# Shaping a minibinder against a HigA family antidote protein

This site on an addiction module antidote protein of the HigA family poses a mixed chemical problem. Charged side chains, nonpolar patches and loop backbone lie close together, and a binder must cover the nonpolar surface while offering partners to the polar groups it removes from water. All structures and outcomes here are computed predictions, not laboratory measurements.

Target sequence: MSNDKKTIKEMRANEMTPAFPTHPGDVLKDEIEYRGISQRQLAEEMGIAYSALNEILNARRPVTEKTALLFEAALGVNAEPLLKMQMGYNLQSTKNDSTFMARLAKVRRVAAAL

Starting binder, 65 residues in three helices: SDEALQRKIEKVYYRFLINPKTHSEDYIKEQEDLKEEAKEAGSKKAEEQADEYLEKMEEIKKALQ

The predicted pose of the binder on its target:
């Protein structure tokens, strides 16, 4: 099922609307598997609790500015694409919330009447 | 499935984005292989998605040289 949500433009290297929300944790999990790095080893290198890292890598906790910079320091990856992915994930997830979108439609009707 | 292929194609693109200078040829090859898989499966959406990402990946790779 495709999402009918409007495209969120503004990422220089990623102007395409994703087909579905991608959490940066899922991408990082695949990357560390590719490199042969365990989650426990990575958590130790980043100086964070294993449970916090595990939650990020399983899309239960967001990548923040601080953790994006920690991933950059530990893995040599770019923090900015991670944060852009998180923003896109958050926005797409919010657009999939039908209760909130119904409220947003009401706000739009009021604004149009002003 | 078409959705499964689209998810794989998306993740290869983002793995490239976070690490575009290292292993860039490996990510591009993986994306090309996924494009062929989508073509053989008749998944036009996934095929178009992979094409679009390959264009962006080449553009970024060129810009970083």
């Amino acid at each position: 099922m495709s999402n009918d949500k409007k495209t969120i433009k503004e990422m220089r290297a990623n102007e395409m609307t994703p087909a579905f929300p991608t959490h940066p944790g899922d991408v990082l999990k695949d990357e560390i598997e590719y490199r042969g790095i365990s989650q426990r080893q990575l958590a130790e290198e980043m100086g964070i609790a294993y449970s916090a890292l595990n939650e990020i890598l399983n899309a239960r906790r967001p990548v923040t500015e601080k953790t994006a910079l920690l991933f950059e320091a530990a893995l040599g990856v770019n923090a900015e694409p991670l944060l852009k992915m998180q923003m896109g994930y958050n926005l797409q997830s919010t657009k999939n919330d039908s209760t909130f979108m119904a409220r947003l439609a009401k706000v739009r009707r009021v604004a149009a009447a002003l | 499935s078409d959705e499964a292929l689209q998810r794989k194609i998306e993740k290869v693109y983002y793995r490239f984005l976070i690490n575009p200078k290292t292993h860039s040829e490996d990510y591009i090859k993986e994306q090309e292989d996924l494009k062929e898989e989508a073509k053989e499966a008749g998944s036009k959406k996934a095929e178009e998605q992979a094409d679009e990402y390959l264009e962006k990946m080449e553009e970024i790779k060129k810009a970083l040289q």

Each candidate is made from the current lead and compared with it. Mutations are always in the binder, and target residues are labelled as such.

## Helices 1 and 2 against the target's loops and acidic face

Candidate 1 is E10Q+S24D, written here as E10->Q + S24->D. Binder E10, in helix 1, rests on target P18, while S24 in helix 2 has no lasting partner. The change does not alter predicted affinity, and the starting design stays. Q10 adds hydrogen bonds to target T22 and the target F20 backbone, without evident benefit.

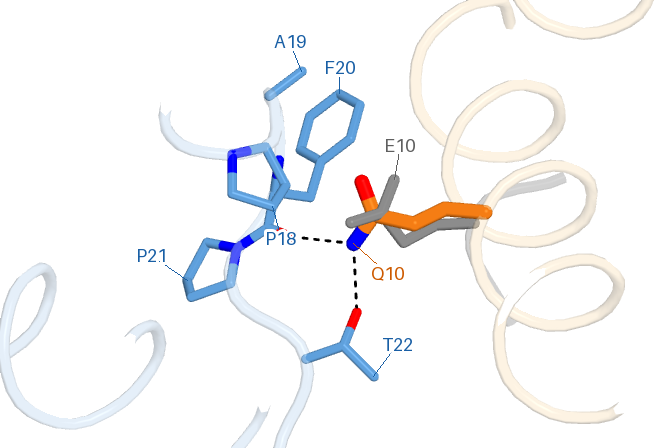
E10->Q near target P18, F20 and T22, with the old side chain gray, the new one orange and target residues blue. Each close-up shows one of several predicted models, with close polar atoms joined by dashes; the discussion ignores those that don't recur across predictions.

Candidate 2 is H23->R + K56->R. Binder H23 hydrogen-bonds to target Y34, and K56 in helix 3 pairs with target E15. For predicted binding, the pair is beneficial and is carried forward. R23 lies against target Y34 and forms a salt bridge with target E31, R56 disengages, and the binder's L17 backbone bonds to target N78. The new polar contacts may help in this setting, though neither mutation is isolated.

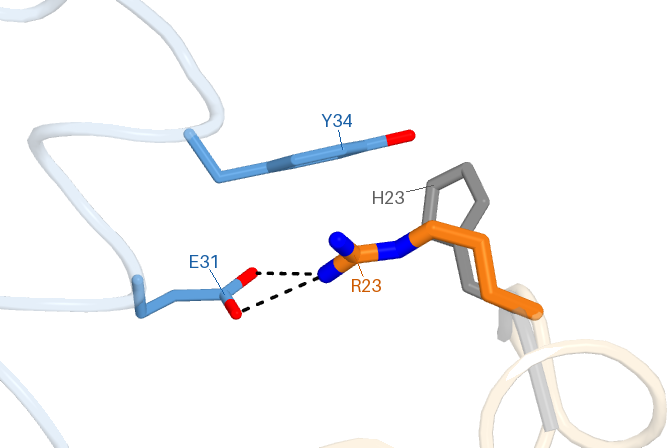
H23->R beside target E31 and Y34.

Candidate 3 is R7->S + L17->E + P20->E + R23->N. The old residues meet, respectively, target F20; N78 and P81; N78 faintly; and E31 and Y34. In this mutant, modelled binding is roughly preserved, and the current lead stays. S7 and N23 disengage, but the binder shifts and its Y14 and R15 gain packing, which may compensate.

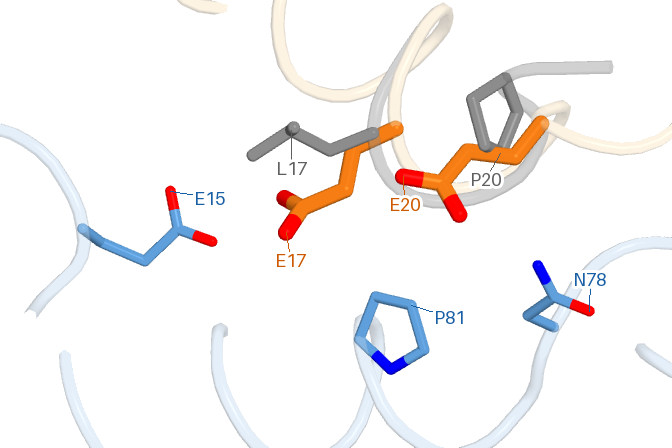
L17->E + P20->E near target E15, N78 and P81, with the old binder overlaid on the new pose.

Candidate 4 is R15->Q + R23->F, replacing arginines that both pair with target E31. This binder is predicted to underperform the current lead. In a shifted pose, Q15 hydrogen-bonds to target D30 and F23 leans on target Y34. Leaving target E31 without either positive partner is a plausible cost.

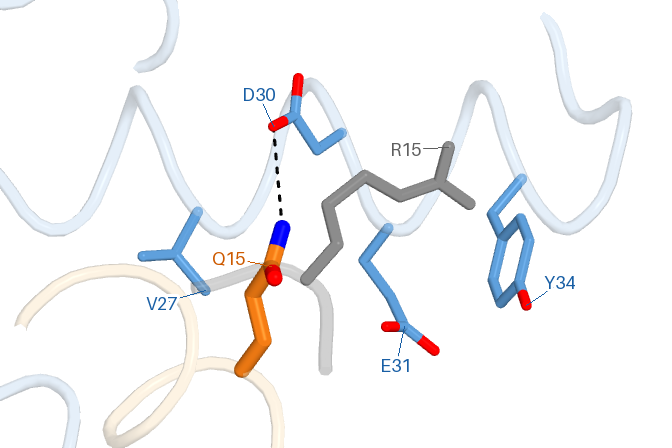
R15->Q among target V27, D30, E31 and Y34.

Candidate 5 is E10->R + K11->Y + N19->D + R23->I. Binder E10 touches target T22, K11 pairs with target D30, and N19 and R23 engage target E31. The computed verdict is greatly reduced binding. No reliable pose emerges, but removing positive partners and adding a carboxylate near the target's acids may be responsible.

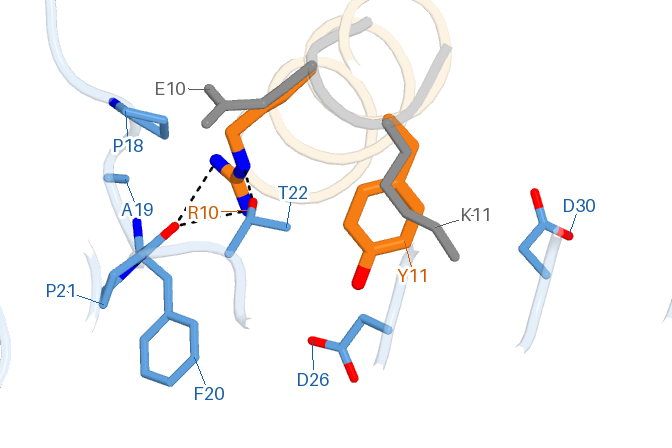
K11->Y + E10->R with target P18, F20, T22, D26 and D30.

Candidate 6 is E10->K + T22->Q + R23->H + R56->K. Binder E10 meets target T22, R23 meets target E31 and Y34, and the binder's own T22 and R56 are unengaged. Expected binding is worse than that of the current lead. K10 and H23 only graze the target, and binder E3 and Q6 leave target F20, suggesting a general loosening.

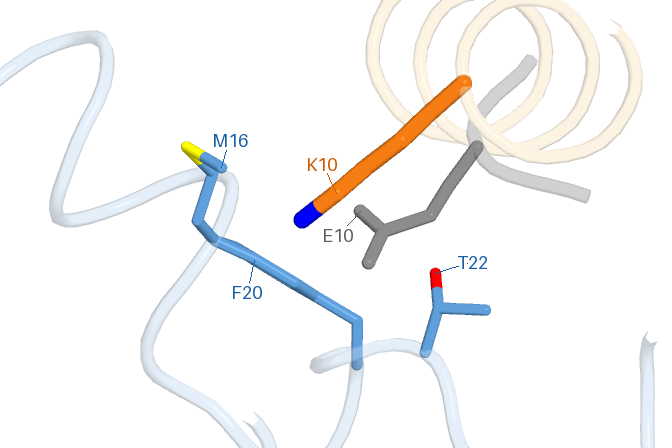
E10->K near target M16, F20 and T22.

## The edges of the interface

Candidate 7 is E10->Q + K21->E + S24->D + L64->Q. Of the old residues, only E10 holds a contact, with target T22. The change increases predicted affinity and becomes the current lead. The binder repositions, and Q10 hydrogen-bonds to target T22 and the backbone of target A19 and F20. D24 pairs with target K9, E21 brushes it, and Q64 rests on target I8. Since E10->Q + S24->D is neutral in candidate 1, any benefit from that pair probably depends on the surrounding sequence and pose.

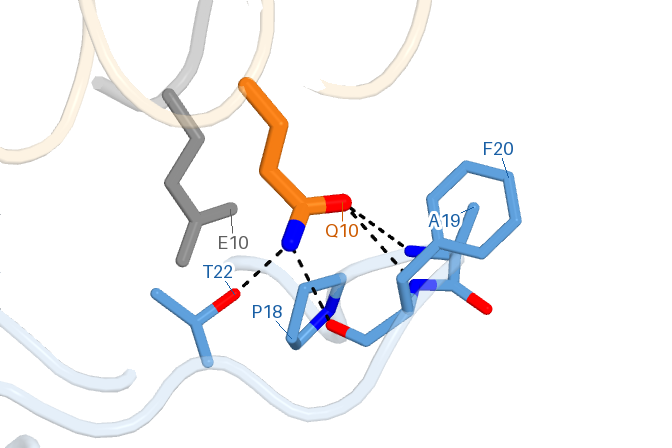
E10->Q against target P18, A19, F20 and T22.

Candidate 8 is Q6->M + R7->K + E30->M + R56->K. Binder Q6 and R7 lie on target F20, E30 skims target Y34, and R56 now meets target E15 and M16, near target R12. The set is beneficial for modelled binding and is kept. M30 settles on target Y34, both lysines retain their predecessors' contacts, and M6 makes only light contact. Methionine suits an aromatic face, so M30 is a likely, though unisolated, contributor.

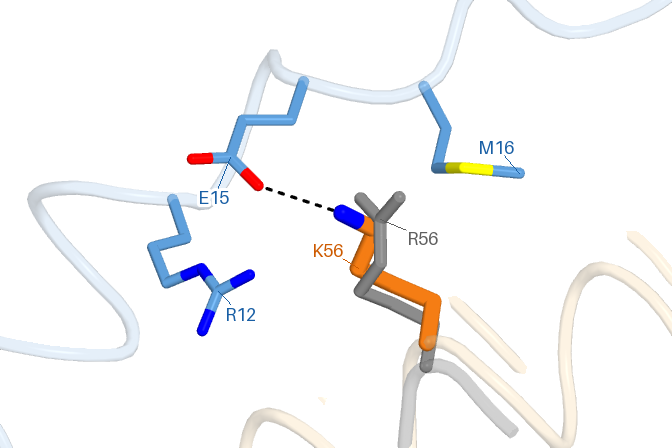
R56->K beside target R12, E15 and M16.

Candidate 9 is N19->G + Q64->S. Binder N19, in the loop after helix 1, hydrogen-bonds to target E31 and R35, and Q64 touches target I8. This mutant's predicted binding is sharply diminished. G19 bonds only through its backbone, to target K9 and N78, and S64 moves to target K5. Losing the amide's hydrogen bonds and making the loop more flexible could both contribute.

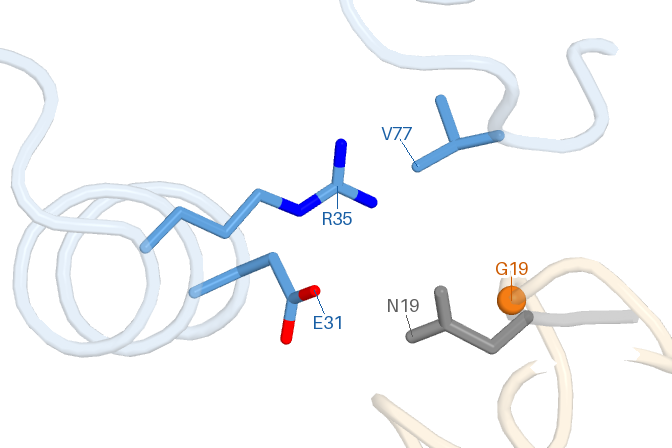
N19->G near target E31, R35 and V77.

## Around the target's N-terminal segment

Candidate 10 is E21->Q + M30->W + Y53->M + A63->Y. The old residues contact target K5, Y34, M16 and I8, respectively, the first through a salt bridge. This binder is predicted to fall far short of the current lead. Among the replacements only M53 keeps its partner. The lost charge may matter, as may aromatic rings too bulky for these positions.

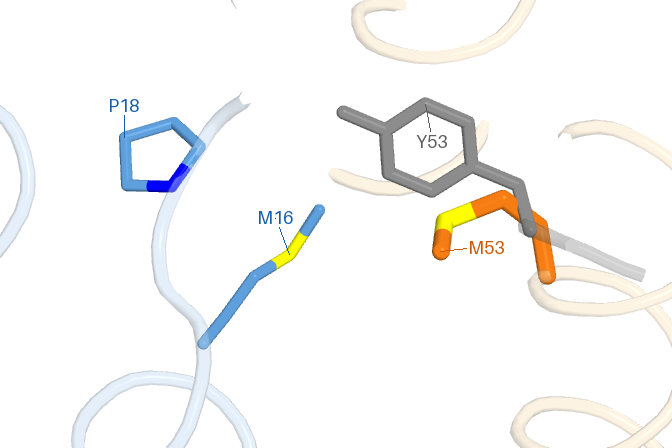
Y53->M beside target M16 and P18.

Candidate 11 is Y13->L + E21->D + R23->N + M30->E. Binder Y13 and M30 cover target M16 and Y34, while E21 and R23 pair with target K5 and E31. The modelled verdict is reduced binding. L13 still reaches target M16, but both salt bridges disappear and E30 scarcely meets target Y34. These losses may add up, although their shares are unknown.

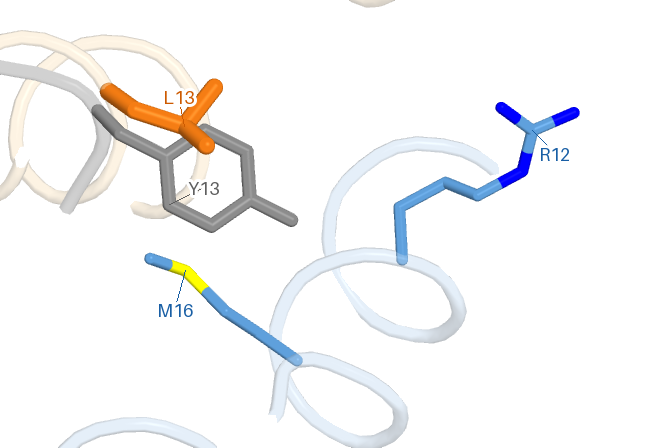
Y13->L near target R12 and M16.

Candidate 12 is L17->Y + Y53->D. Binder L17 sits against target A13, and Y53 against target M16. Predicted binding is worse than that of the current lead. Y17 reaches target K9 and M16 and bonds to the target R12 backbone, but binder D53 and Y13 lose target M16. A carboxylate is probably a poor substitute for a ring beside methionine.

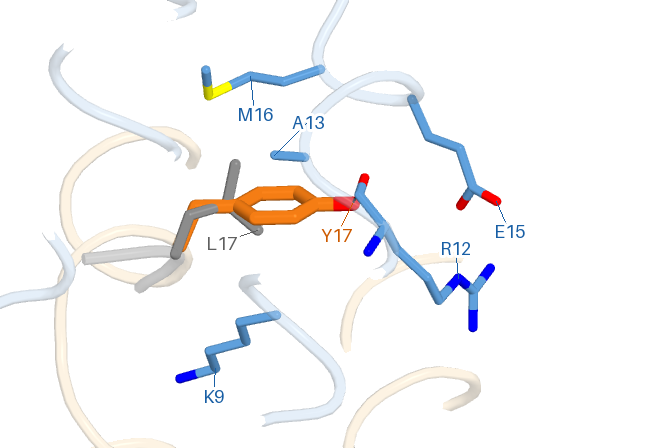
L17->Y among target K9, R12, A13, E15 and M16.

## The central contacts and their flanks

Candidate 13 is K7->T + K11->R + F16->V + Y27->Q. Binder K7 and F16 lie against target F20 and K9, K11 pairs with target D30, and Y27 hydrogen-bonds to target E31. The change greatly decreases computed affinity. R11 keeps the salt bridge, whereas V16 retains only a backbone bond and T7 and Q27 hardly reach their partners. The smaller side chains are therefore the likelier cause.

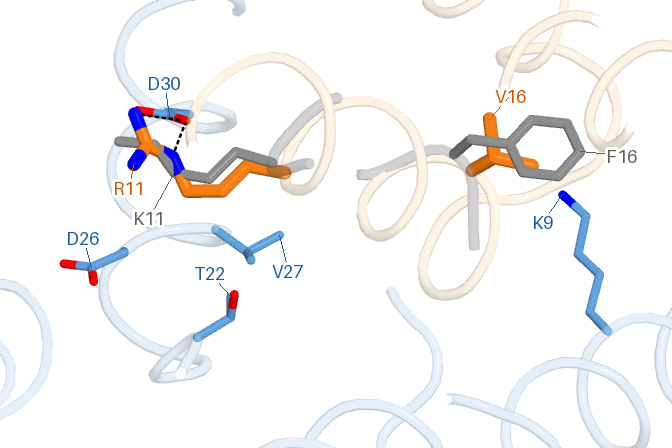
K11->R + F16->V with target K9, T22, D26, V27 and D30.

Candidate 14 is I18->L + E59->W. Binder I18 nestles against target V77 and L82, bonding backbone to backbone with target N78, and E59 pairs with target R12. For predicted binding, the pair is harmful. L18 keeps its contacts and adds target P81 and M85, but W59 merely grazes target M11, and binder K56 also loses its salt bridge. Weaker charge pairing along helix 3 may outweigh the extra packing.

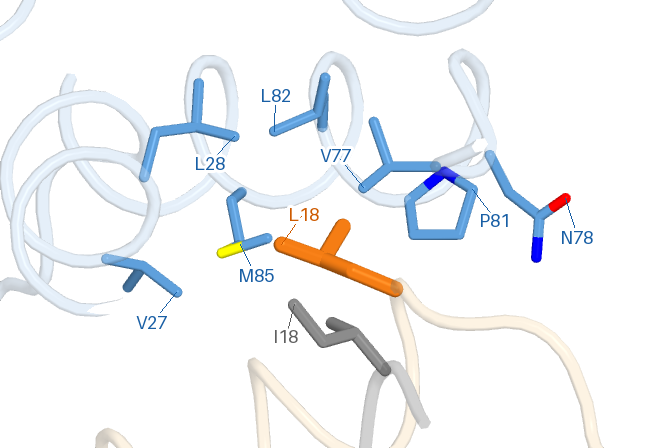
I18->L among target V77, N78, P81, L82 and M85.

Candidate 15 is M6->R + Q64->L. Binder M6 lightly touches target A19 and F20, and Q64 rests on target I8. In this mutant, expected binding is diminished. R6 lies on target F20 and L64 on target K5 and I8, while binder A63 leaves target I8. These contacts do not clearly explain the decline.

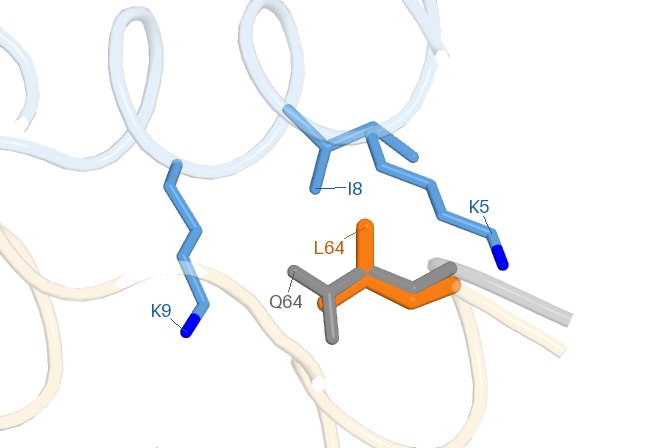
Q64->L beside target K5, I8 and K9.

Candidate 16 is R23->N + E36->K, both in helix 2. Binder R23 pairs with target E31 but sits close to target R35, and E36 is unengaged. This binder is predicted to outbind the current lead and replaces it. Neither new residue holds a target contact. Relief of repulsion from target R35 may help, as may longer-range attraction between K36 and the target's acids. R23->N also appears in candidates 3 and 11 without a gain, so it cannot take sole credit.

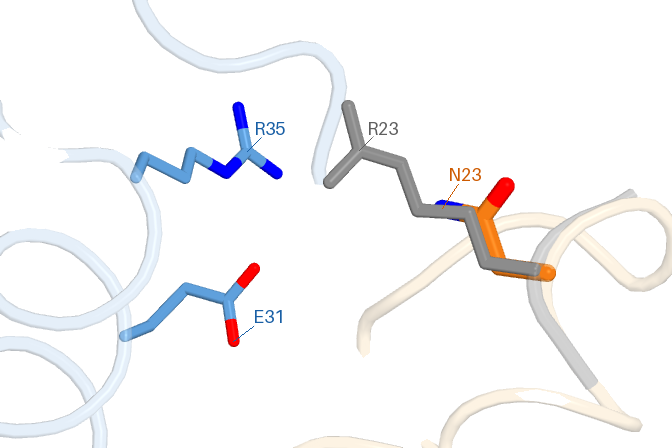
R23->N near target E31 and R35.

## The whole interface

Candidate 16 is the best design overall, with far better predicted binding than the start. It builds on candidates 2, 7 and 8, for a net change of Q6->M + R7->K + E10->Q + K21->E + H23->N + S24->D + E30->M + E36->K + L64->Q.

Final sequence: SDEALMKKIQKVYYRFLINPETNDEDYIKMQEDLKKEAKEAGSKKAEEQADEYLEKMEEIKKAQQ

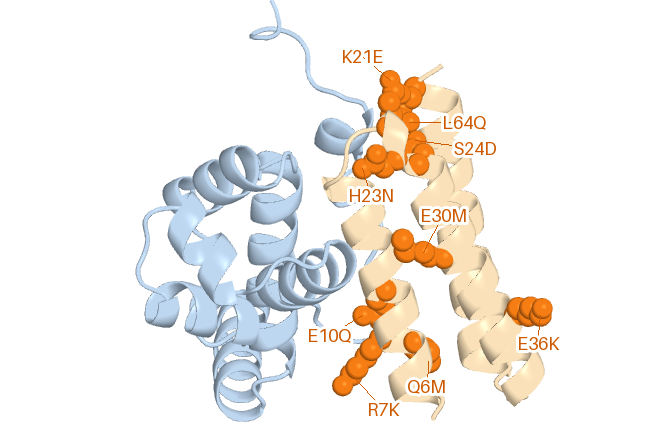
The final complex, with the target pale blue, the binder pale orange and side chains that differ from the start as orange spheres.

The predictions favor an interface carried by helix 1 and the loop after it. An amide at binder position 10 bonds to the target's A19–T22 loop, while aromatic Y14 and aliphatic I18 cover nonpolar surface including target V27, V77, L82 and M85. Positive side chains at 11 and 15 answer target D26, D30 and E31, supported by hydrogen bonds from binder N19 and Y27.

At the edges, the favored binder has acids at 24 and 59 for target K9 and R12, lysine at 56 for target E15, methionine at 30 for target Y34, and tyrosines at 13 and 53 around target M16. Position 23 needs no direct contact.

Because mutations come in groups, the warnings are tentative. The predictions disfavor stripping the target's acids of their partners, glycine or aspartate at binder position 19, smaller side chains at 16 and 27, a carboxylate at 53, and bulky rings at 30, 59 or 63.